# Editing a minibinder against a tail assembly chaperone

A lone tyrosine among leucines marks the binding site on the target, a tail assembly chaperone. The starting design, a 67-residue minibinder, lays its second helix across this mostly helical surface.

Target: MTKNVMPSAADFKAWTQEDEDKALEALAERMKVKHLIKDDGVWFLAPHGHIYKLPLNLSIDDFVRLSDLQSNTEQIQALKDILTAFAGEDAAKELAKEPTMVPFNILNDYGELLAKIQGVELGKSSASASSSKEKTAVE

Starting design: SRRAGMSIPELKRELRDALRELRRVLPDRPEVAPARFWAAGLLGNPFATAEQLERLIDYVLRLIAAQ

Folding the sequences together gives this model.
Amino acid sequence: MTKNVMPSAADFKAWTQEDEDKALEALAERMKVKHLIKDDGVWFLAPHGHIYKLPLNLSIDDFVRLSDLQSNTEQIQALKDILTAFAGEDAAKELAKEPTMVPFNILNDYGELLAKIQGVELGKSSASASSSKEKTAVE
Amino acid sequence: SRRAGMSIPELKRELRDALRELRRVLPDRPEVAPARFWAAGLLGNPFATAEQLERLIDYVLRLIAAQ
Repeated sequence: MTKNVMPSAADFKAWTQEDEDKALEALAERMKVKHLIKDDGVWFLAPHGHIYKLPLNLSIDDFVRLSDLQSNTEQIQALKDILTAFAGEDAAKELAKEPTMVPFNILNDYGELLAKIQGVELGKSSASASSSKEKTAVE
Repeated sequence: SRRAGMSIPELKRELRDALRELRRVLPDRPEVAPARFWAAGLLGNPFATAEQLERLIDYVLRLIAAQ
């Protein structure tokens, strides 16, 4: 039996905070993206099937410019600009049609991947480890 | 702990403050951009958890401290 029935006034009165939390969690889960890494890029799969490829080797000029951004609006625009440069204007126009949660989920995953590639976690661990070993006797 | 009992909005404010300090200490450094993209994803997510926010705050503070 389908549940596609218009809500009644009684349904609104019965709606609880628990119901709302569960509905919002289900929505958040449906808006998650998946990703894989291939050909020096990361490919994001949006929940409605669109695929967005973004570079993992940004230029230093791009990183410096992006480090200056202040707001979520500027960062969404930066994501669209990167996508335009890497995959074309049509890809950026498709991203602009996605529900807002999708670009934010891409930013979350992309930012974490970029941080790993910059070597704060991956390629610089030997330098940090050396510093830690040398500093155990200090203090 | 210093963050014990902080709400999600308070943790988001703490993250914003940490990012402001990161930019002040490390202007024009490539490390700032990925952290800001990561934070934009969490700050824009109403289901961000305390653990996720604390993890990113600690990451940002470690970048600051490494200077």

Structures and outcomes alike are computed, not measured, with binding changes reflecting how a structure prediction model rates each interface. Residues belong to the binder unless marked as the target's.

1. What does isoleucine in place of Gly44 do? Prediction: The modelled interface is essentially unchanged. Glycine, on the second helix, only grazes target Asn72 and Phe104, while isoleucine rests against that phenylalanine. The added hydrophobic contact brings no clear benefit, and the starting design stays.

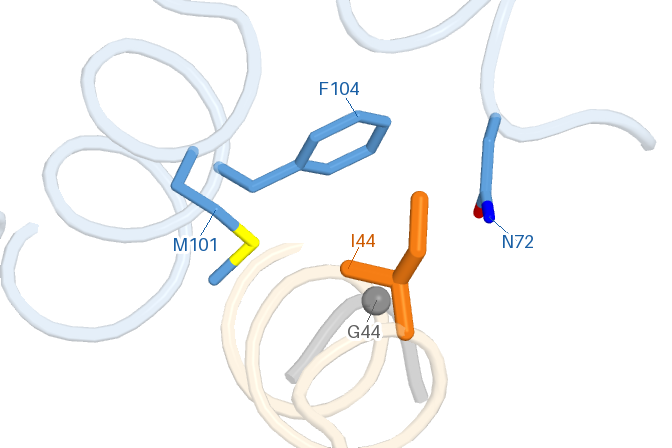
Isoleucine in place of Gly44 near target Asn72 and Phe104, with the old residue gray, the new one orange and the target's residues blue. Only one of the repeated predictions is pictured each time, with dashes for its possible hydrogen bonds; the text counts only contacts that most of the models share.

2. What follows from alanine in place of Arg23 and asparagine in place of Pro46? Prediction: Affinity is expected to stay about the same. The first helix loses its salt bridge to target Asp68, and binder Asp28 now lies near that like charge. Loop position 46 has no lasting contact either way. The bridge seems dispensable here, but neither edit is kept.

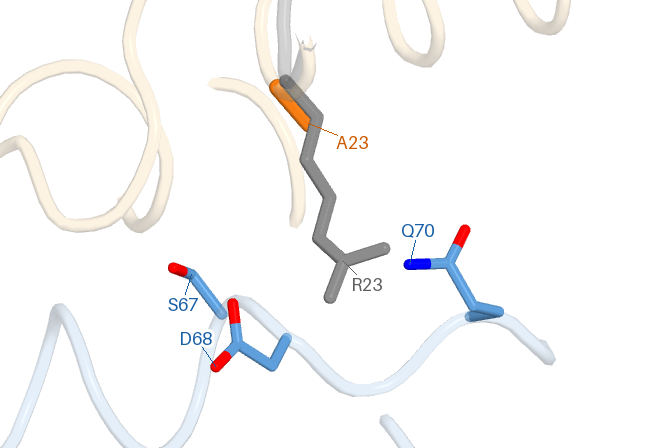
Alanine in place of Arg23, near target Ser67, Asp68 and Gln70.

3. How do methionine in place of Leu42 and histidine in place of Phe47 fare? Prediction: The modelled interface deteriorates, and both are dropped. Leu42 lies against target Asn108, while Phe47 reaches from a loop to target Leu24 and Ala28. The more polar histidine may suit that hydrophobic patch poorly, but the variant cannot be placed reliably and neither edit is tested alone.

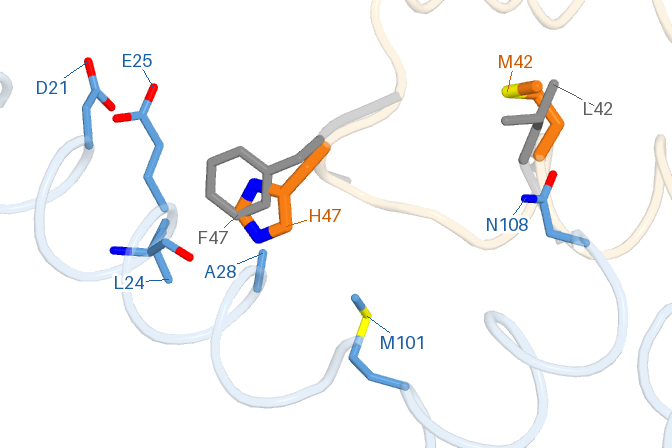
Methionine in place of Leu42 and histidine in place of Phe47, with target Leu24, Ala28 and Asn108.

4. What about alanine in place of Pro34, aspartate in place of Gly41 and methionine in place of Arg55? Prediction: The set is predicted to destabilize the complex greatly and is discarded. Pro34 nestles among target Phe63, Leu114, Ala115 and Gln118. Gly41 skims target Phe104, Leu107 and Asn108, and binder Arg55 brushes target Glu112. The new arrangement is uncertain, though a charge at position 41 could be costly on so close and oily a surface.

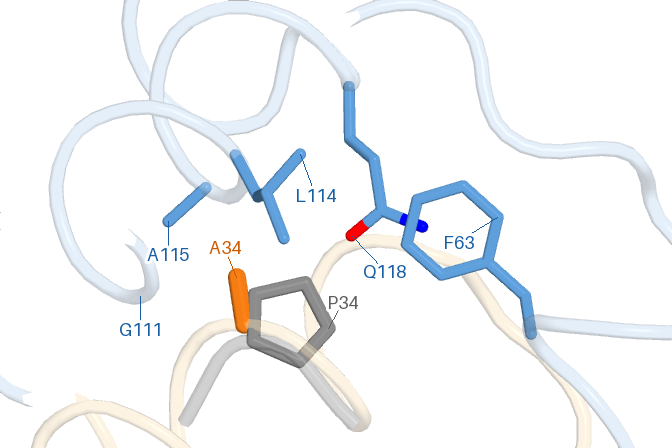
Alanine in place of Pro34, with target Phe63, Leu114, Ala115 and Gln118.

5. What comes of proline in place of Ala33, phenylalanine in place of Leu42 and isoleucine in place of Leu43? Prediction: The variant is far inferior by the score and is set aside. These second-helix positions originally meet target Phe63 and Ser67, Asn108 and, faintly, Asn72. No dependable new contacts emerge. Proline might disturb the backbone, or the large ring might crowd target Asn108.

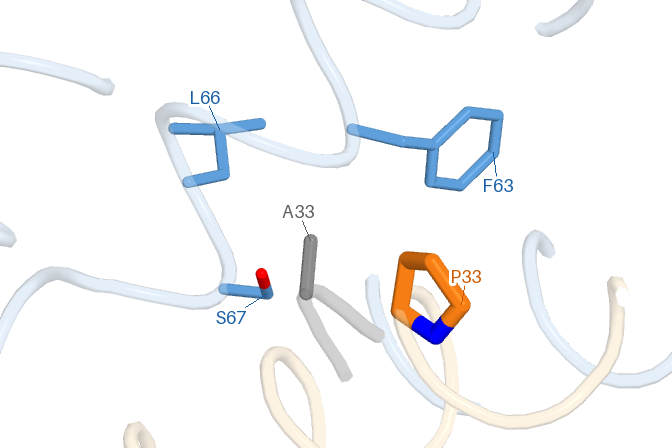
Proline in place of Ala33, beside target Phe63, Leu66 and Ser67.

6. What happens with serine in place of Arg29, leucine in place of Val32 and arginine in place of Leu63? Prediction: The modelled interface improves, making this the best design so far. Loop residue Ser29 gains a faint touch on target Val64. Leu32 meets target Ser67 more lightly than valine does, and position 63, on the third helix, still has no steady partner. These small shifts do not explain the gain, and all three edits carry forward.

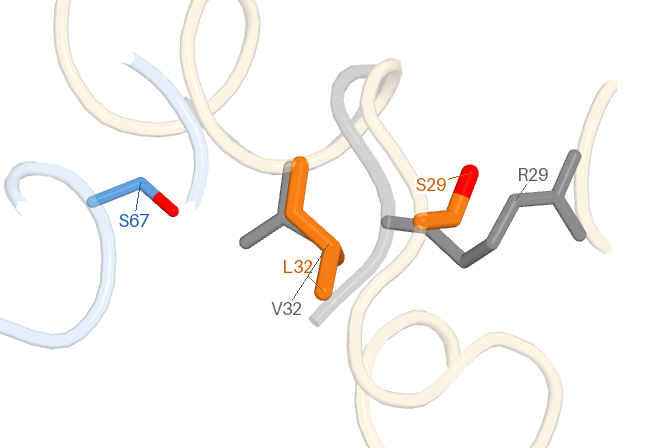
Serine in place of Arg29 and leucine in place of Val32, with target Ser67.

7. How does the design respond to alanine in place of Ser29, leucine in place of Pro34 and glutamine in place of Arg55? Prediction: The edits are expected to reduce affinity sharply, and none is kept. In the best design so far, Ser29 grazes target Val64, Pro34 sits against target Leu114 and Ala115, and binder Arg55 forms a salt bridge with target Glu112. The variant's placement is unclear. Losing either the compact proline or the charge pair could matter.

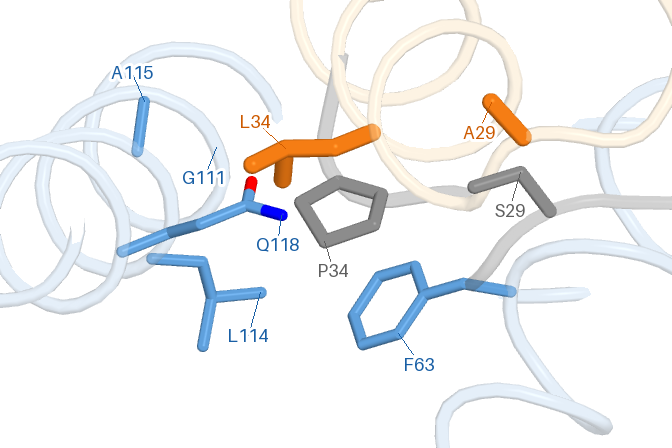
Leucine in place of Pro34 and alanine in place of Ser29, with target Phe63, Leu114 and Ala115.

8. What do tyrosine in place of Leu42 and leucine in place of Phe47 bring? Prediction: The modelled interface deteriorates severely, so the pair is dropped. Beforehand, Leu42 touches target Asn108, and the Phe47 ring covers target Leu24, Leu27, Ala28 and Met101. Afterwards, no binding position is trustworthy. Leucine may be too small to replace the ring, or tyrosine too bulky at position 42.

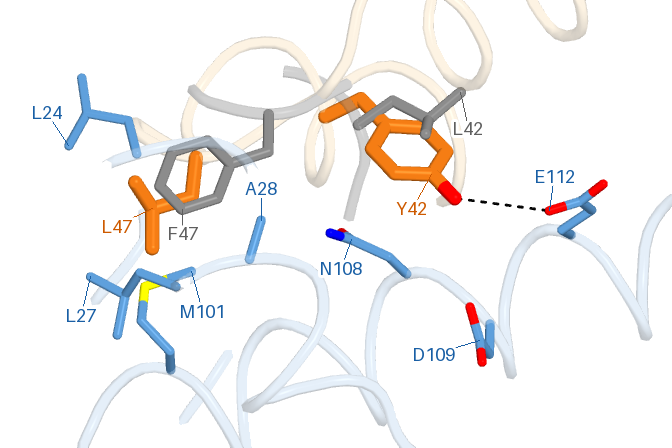
Tyrosine in place of Leu42 and leucine in place of Phe47, with target Leu24, Met101 and Asn108.

9. What is the effect of valine in place of Ala40, isoleucine in place of Leu43 and threonine in place of Phe47? Prediction: They are predicted to destabilize the complex strongly and are not retained. Ala40 fits against target Gln75, Leu43 skims target Asn72, and Phe47 covers its hydrophobic patch. The new contacts are unresolved. Threonine removes the ring, while beta-branched valine and isoleucine generally suit helices less well, so several causes are plausible.

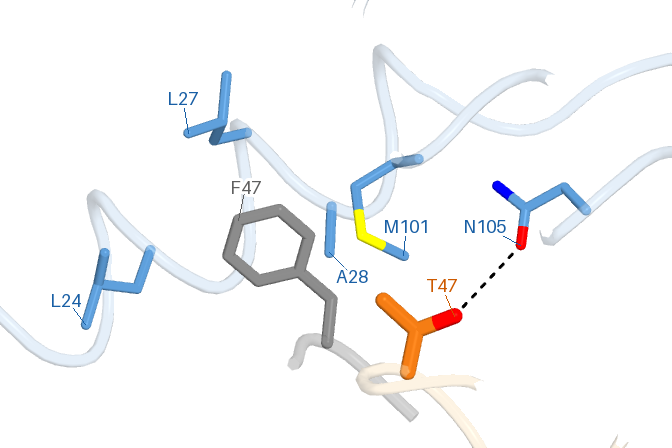
Threonine in place of Phe47, near target Leu24, Leu27, Ala28 and Met101.

10. Where do methionine in place of Gly41, asparagine in place of Leu42 and lysine in place of Arg63 lead? Prediction: By the score, this variant is far inferior, and it goes no further. Gly41 lies close to target Phe104, Leu107 and Asn108, and binder Leu42 leans on that asparagine. Arg63 has no regular partner. Crowding at 41 or lost packing at 42 is plausible, but there is no reliable model of the complex to check.

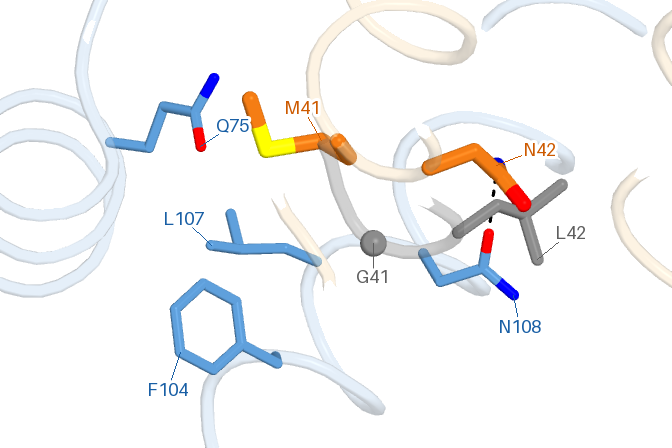
Methionine in place of Gly41 and asparagine in place of Leu42, with target Phe104, Leu107 and Asn108.

11. What about glycine in place of Asp28 and alanine in place of Arg36? Prediction: The pair is expected to enhance affinity, and both edits join the best design so far. Loop residue Asp28 sits near the similarly charged target Asp68, whereas glycine lightly meets target Val64 and Ser67. Arg36 hydrogen-bonds to the target's Gln70 and Ser67 backbone, whereas alanine just brushes target Gln75. Relief of repulsion may outweigh the lost bonds, though neither edit is isolated.

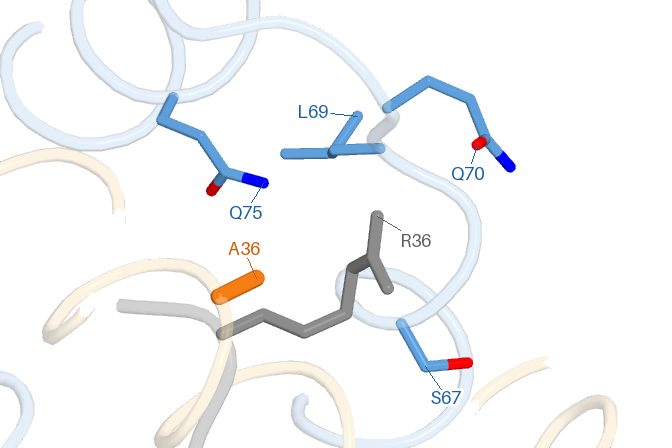
Alanine in place of Arg36, near target Ser67, Gln70 and Gln75.

12. How does aspartate in place of Glu54 fare? Prediction: The variant is about level by the score and is not adopted. This third-helix edit shortens the side chain and keeps its charge. Neither version engages the target, which probably explains the indifference.

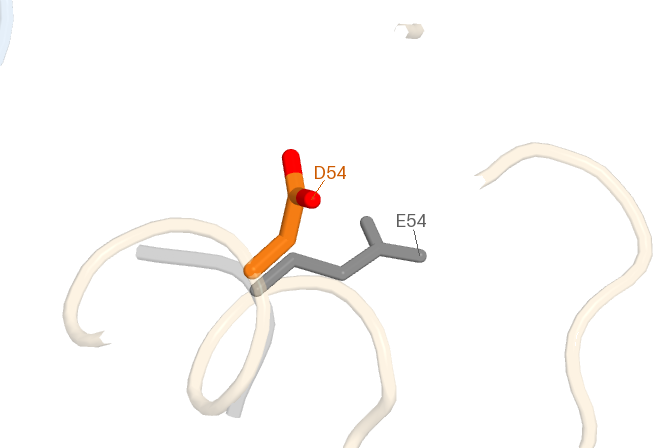
Aspartate in place of Glu54, with no target residue close enough to draw.

13. What does asparagine in place of Ala40 do? Prediction: The modelled interface deteriorates greatly, so alanine stays. Both side chains contact target Gln75. Elsewhere, Trp38 gains a hydrogen bond to target Asn108 and Phe47 regains target Leu27, but Pro30 loses its backbone hydrogen bond to target Gln118 and Phe37 leaves target Ala78. The larger, polar residue may shift how the second helix sits, at a cost the new contacts do not repay.

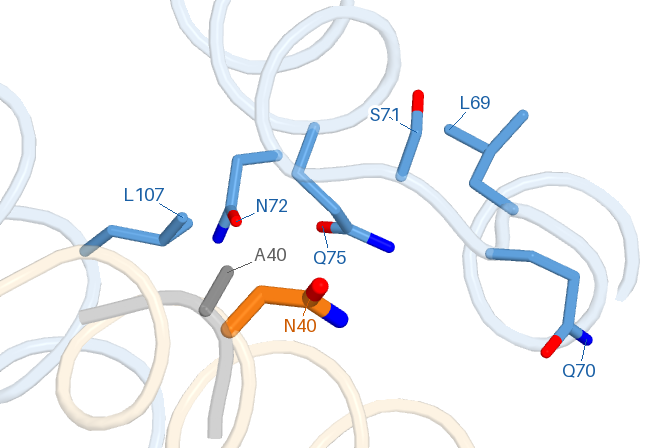
Asparagine in place of Ala40, near target Asn72, Gln75 and Leu107.

14. What comes of serine in place of Ala48? Prediction: The edit is predicted to stabilize the complex and is carried forward. Neither residue holds a contact with the target, so the contacts offer no explanation. An effect on the loop bearing Phe47 is possible.

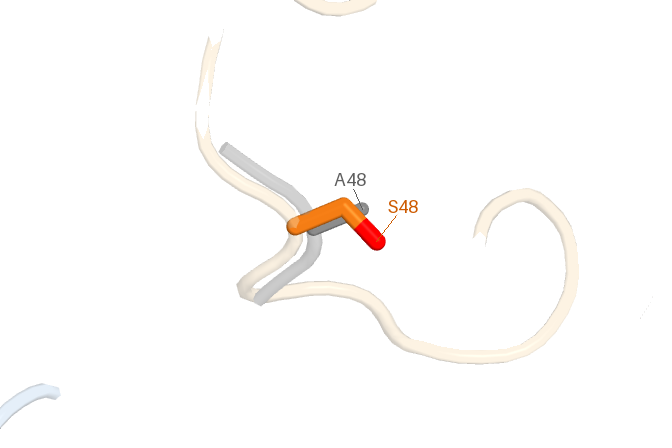
Serine in place of Ala48, with no target residue close enough to draw.

15. What follows from alanine in place of Arg23 and glutamine in place of Arg63? Prediction: Together they are expected to reduce affinity greatly, and both arginines stay. By now Arg23 hydrogen-bonds to the backbone of target Leu69 and lies along target Gln70. Arg63 rests on target Lys124 despite their like charges. These contacts vanish, as does that of Pro30 with target Val64. Alanine at 23 is tolerated in trial 2, so either that arginine matters more in its new setting or the edit at 63 bears much of the cost.

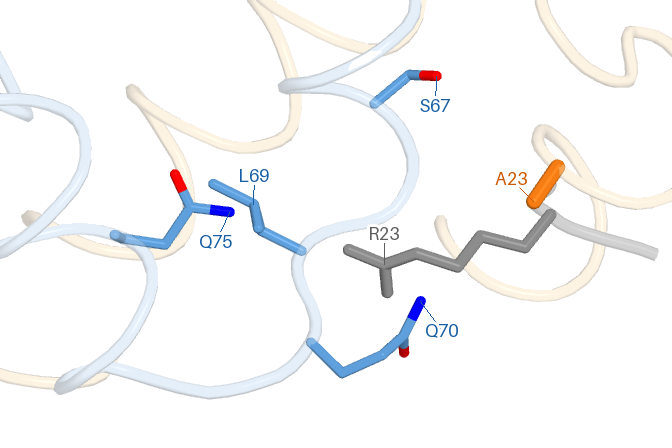
Alanine in place of Arg23, near target Leu69 and Gln70.

16. What happens with proline in place of Leu32, arginine in place of Gln52 and leucine in place of Arg55? Prediction: The modelled interface deteriorates sharply, and the edits are dropped. Leu32 contacts target Ser67, Gln52 grazes target Asn108, and Arg55 forms salt bridges with target Glu112 and Glu134. Leucine cannot make those bridges, a plausible cost, but the variant docks too uncertainly to assign a cause.

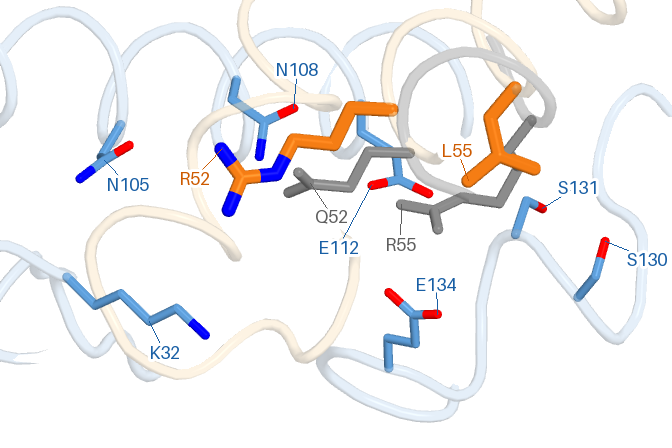
Leucine in place of Arg55 and arginine in place of Gln52, with target Asn108, Glu112 and Glu134.

The overall best design comes from trial 14 and combines Gly28, Ser29, Leu32, Ala36, Ser48 and Arg63. It is far superior to the start by the score, and its interface is predicted with confidence.

Final design: SRRAGMSIPELKRELRDALRELRRVLPGSPELAPAAFWAAGLLGNPFSTAEQLERLIDYVLRRIAAQ

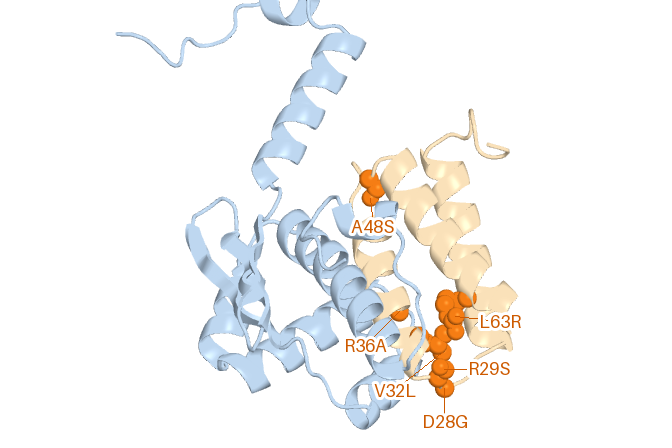
The final complex, with the target pale blue, the binder pale orange and side chains that differ from the start as orange spheres.

The predictions favor a closely fitted second helix with aromatic anchors. Phe37 lies among the target's Leu66, Ile82, Leu107, Tyr110 and Leu114, and binder Trp38 spans the target helix from Asn108 to Ala115, though no trial tests either anchor. Around them, the favored designs keep compact Ala33, Pro34, Ala40 and Gly41, leucine at 42, and Phe47 on the target's Leu24, Ala28 and Met101 patch.

At the edges, the predictions favor Arg55 facing target Glu112 and Glu134, the binder's Pro30 backbone bonded to target Gln118, serine at 48, and arginines retained at 23 and 63. They argue most directly against asparagine at 40. Less certainly, because the evidence comes from combined edits, they discourage an acidic residue beside target Asp68, bulk or charge at 41, new prolines at 32 or 33, and replacing Pro34, Leu42, Phe47 or Arg55.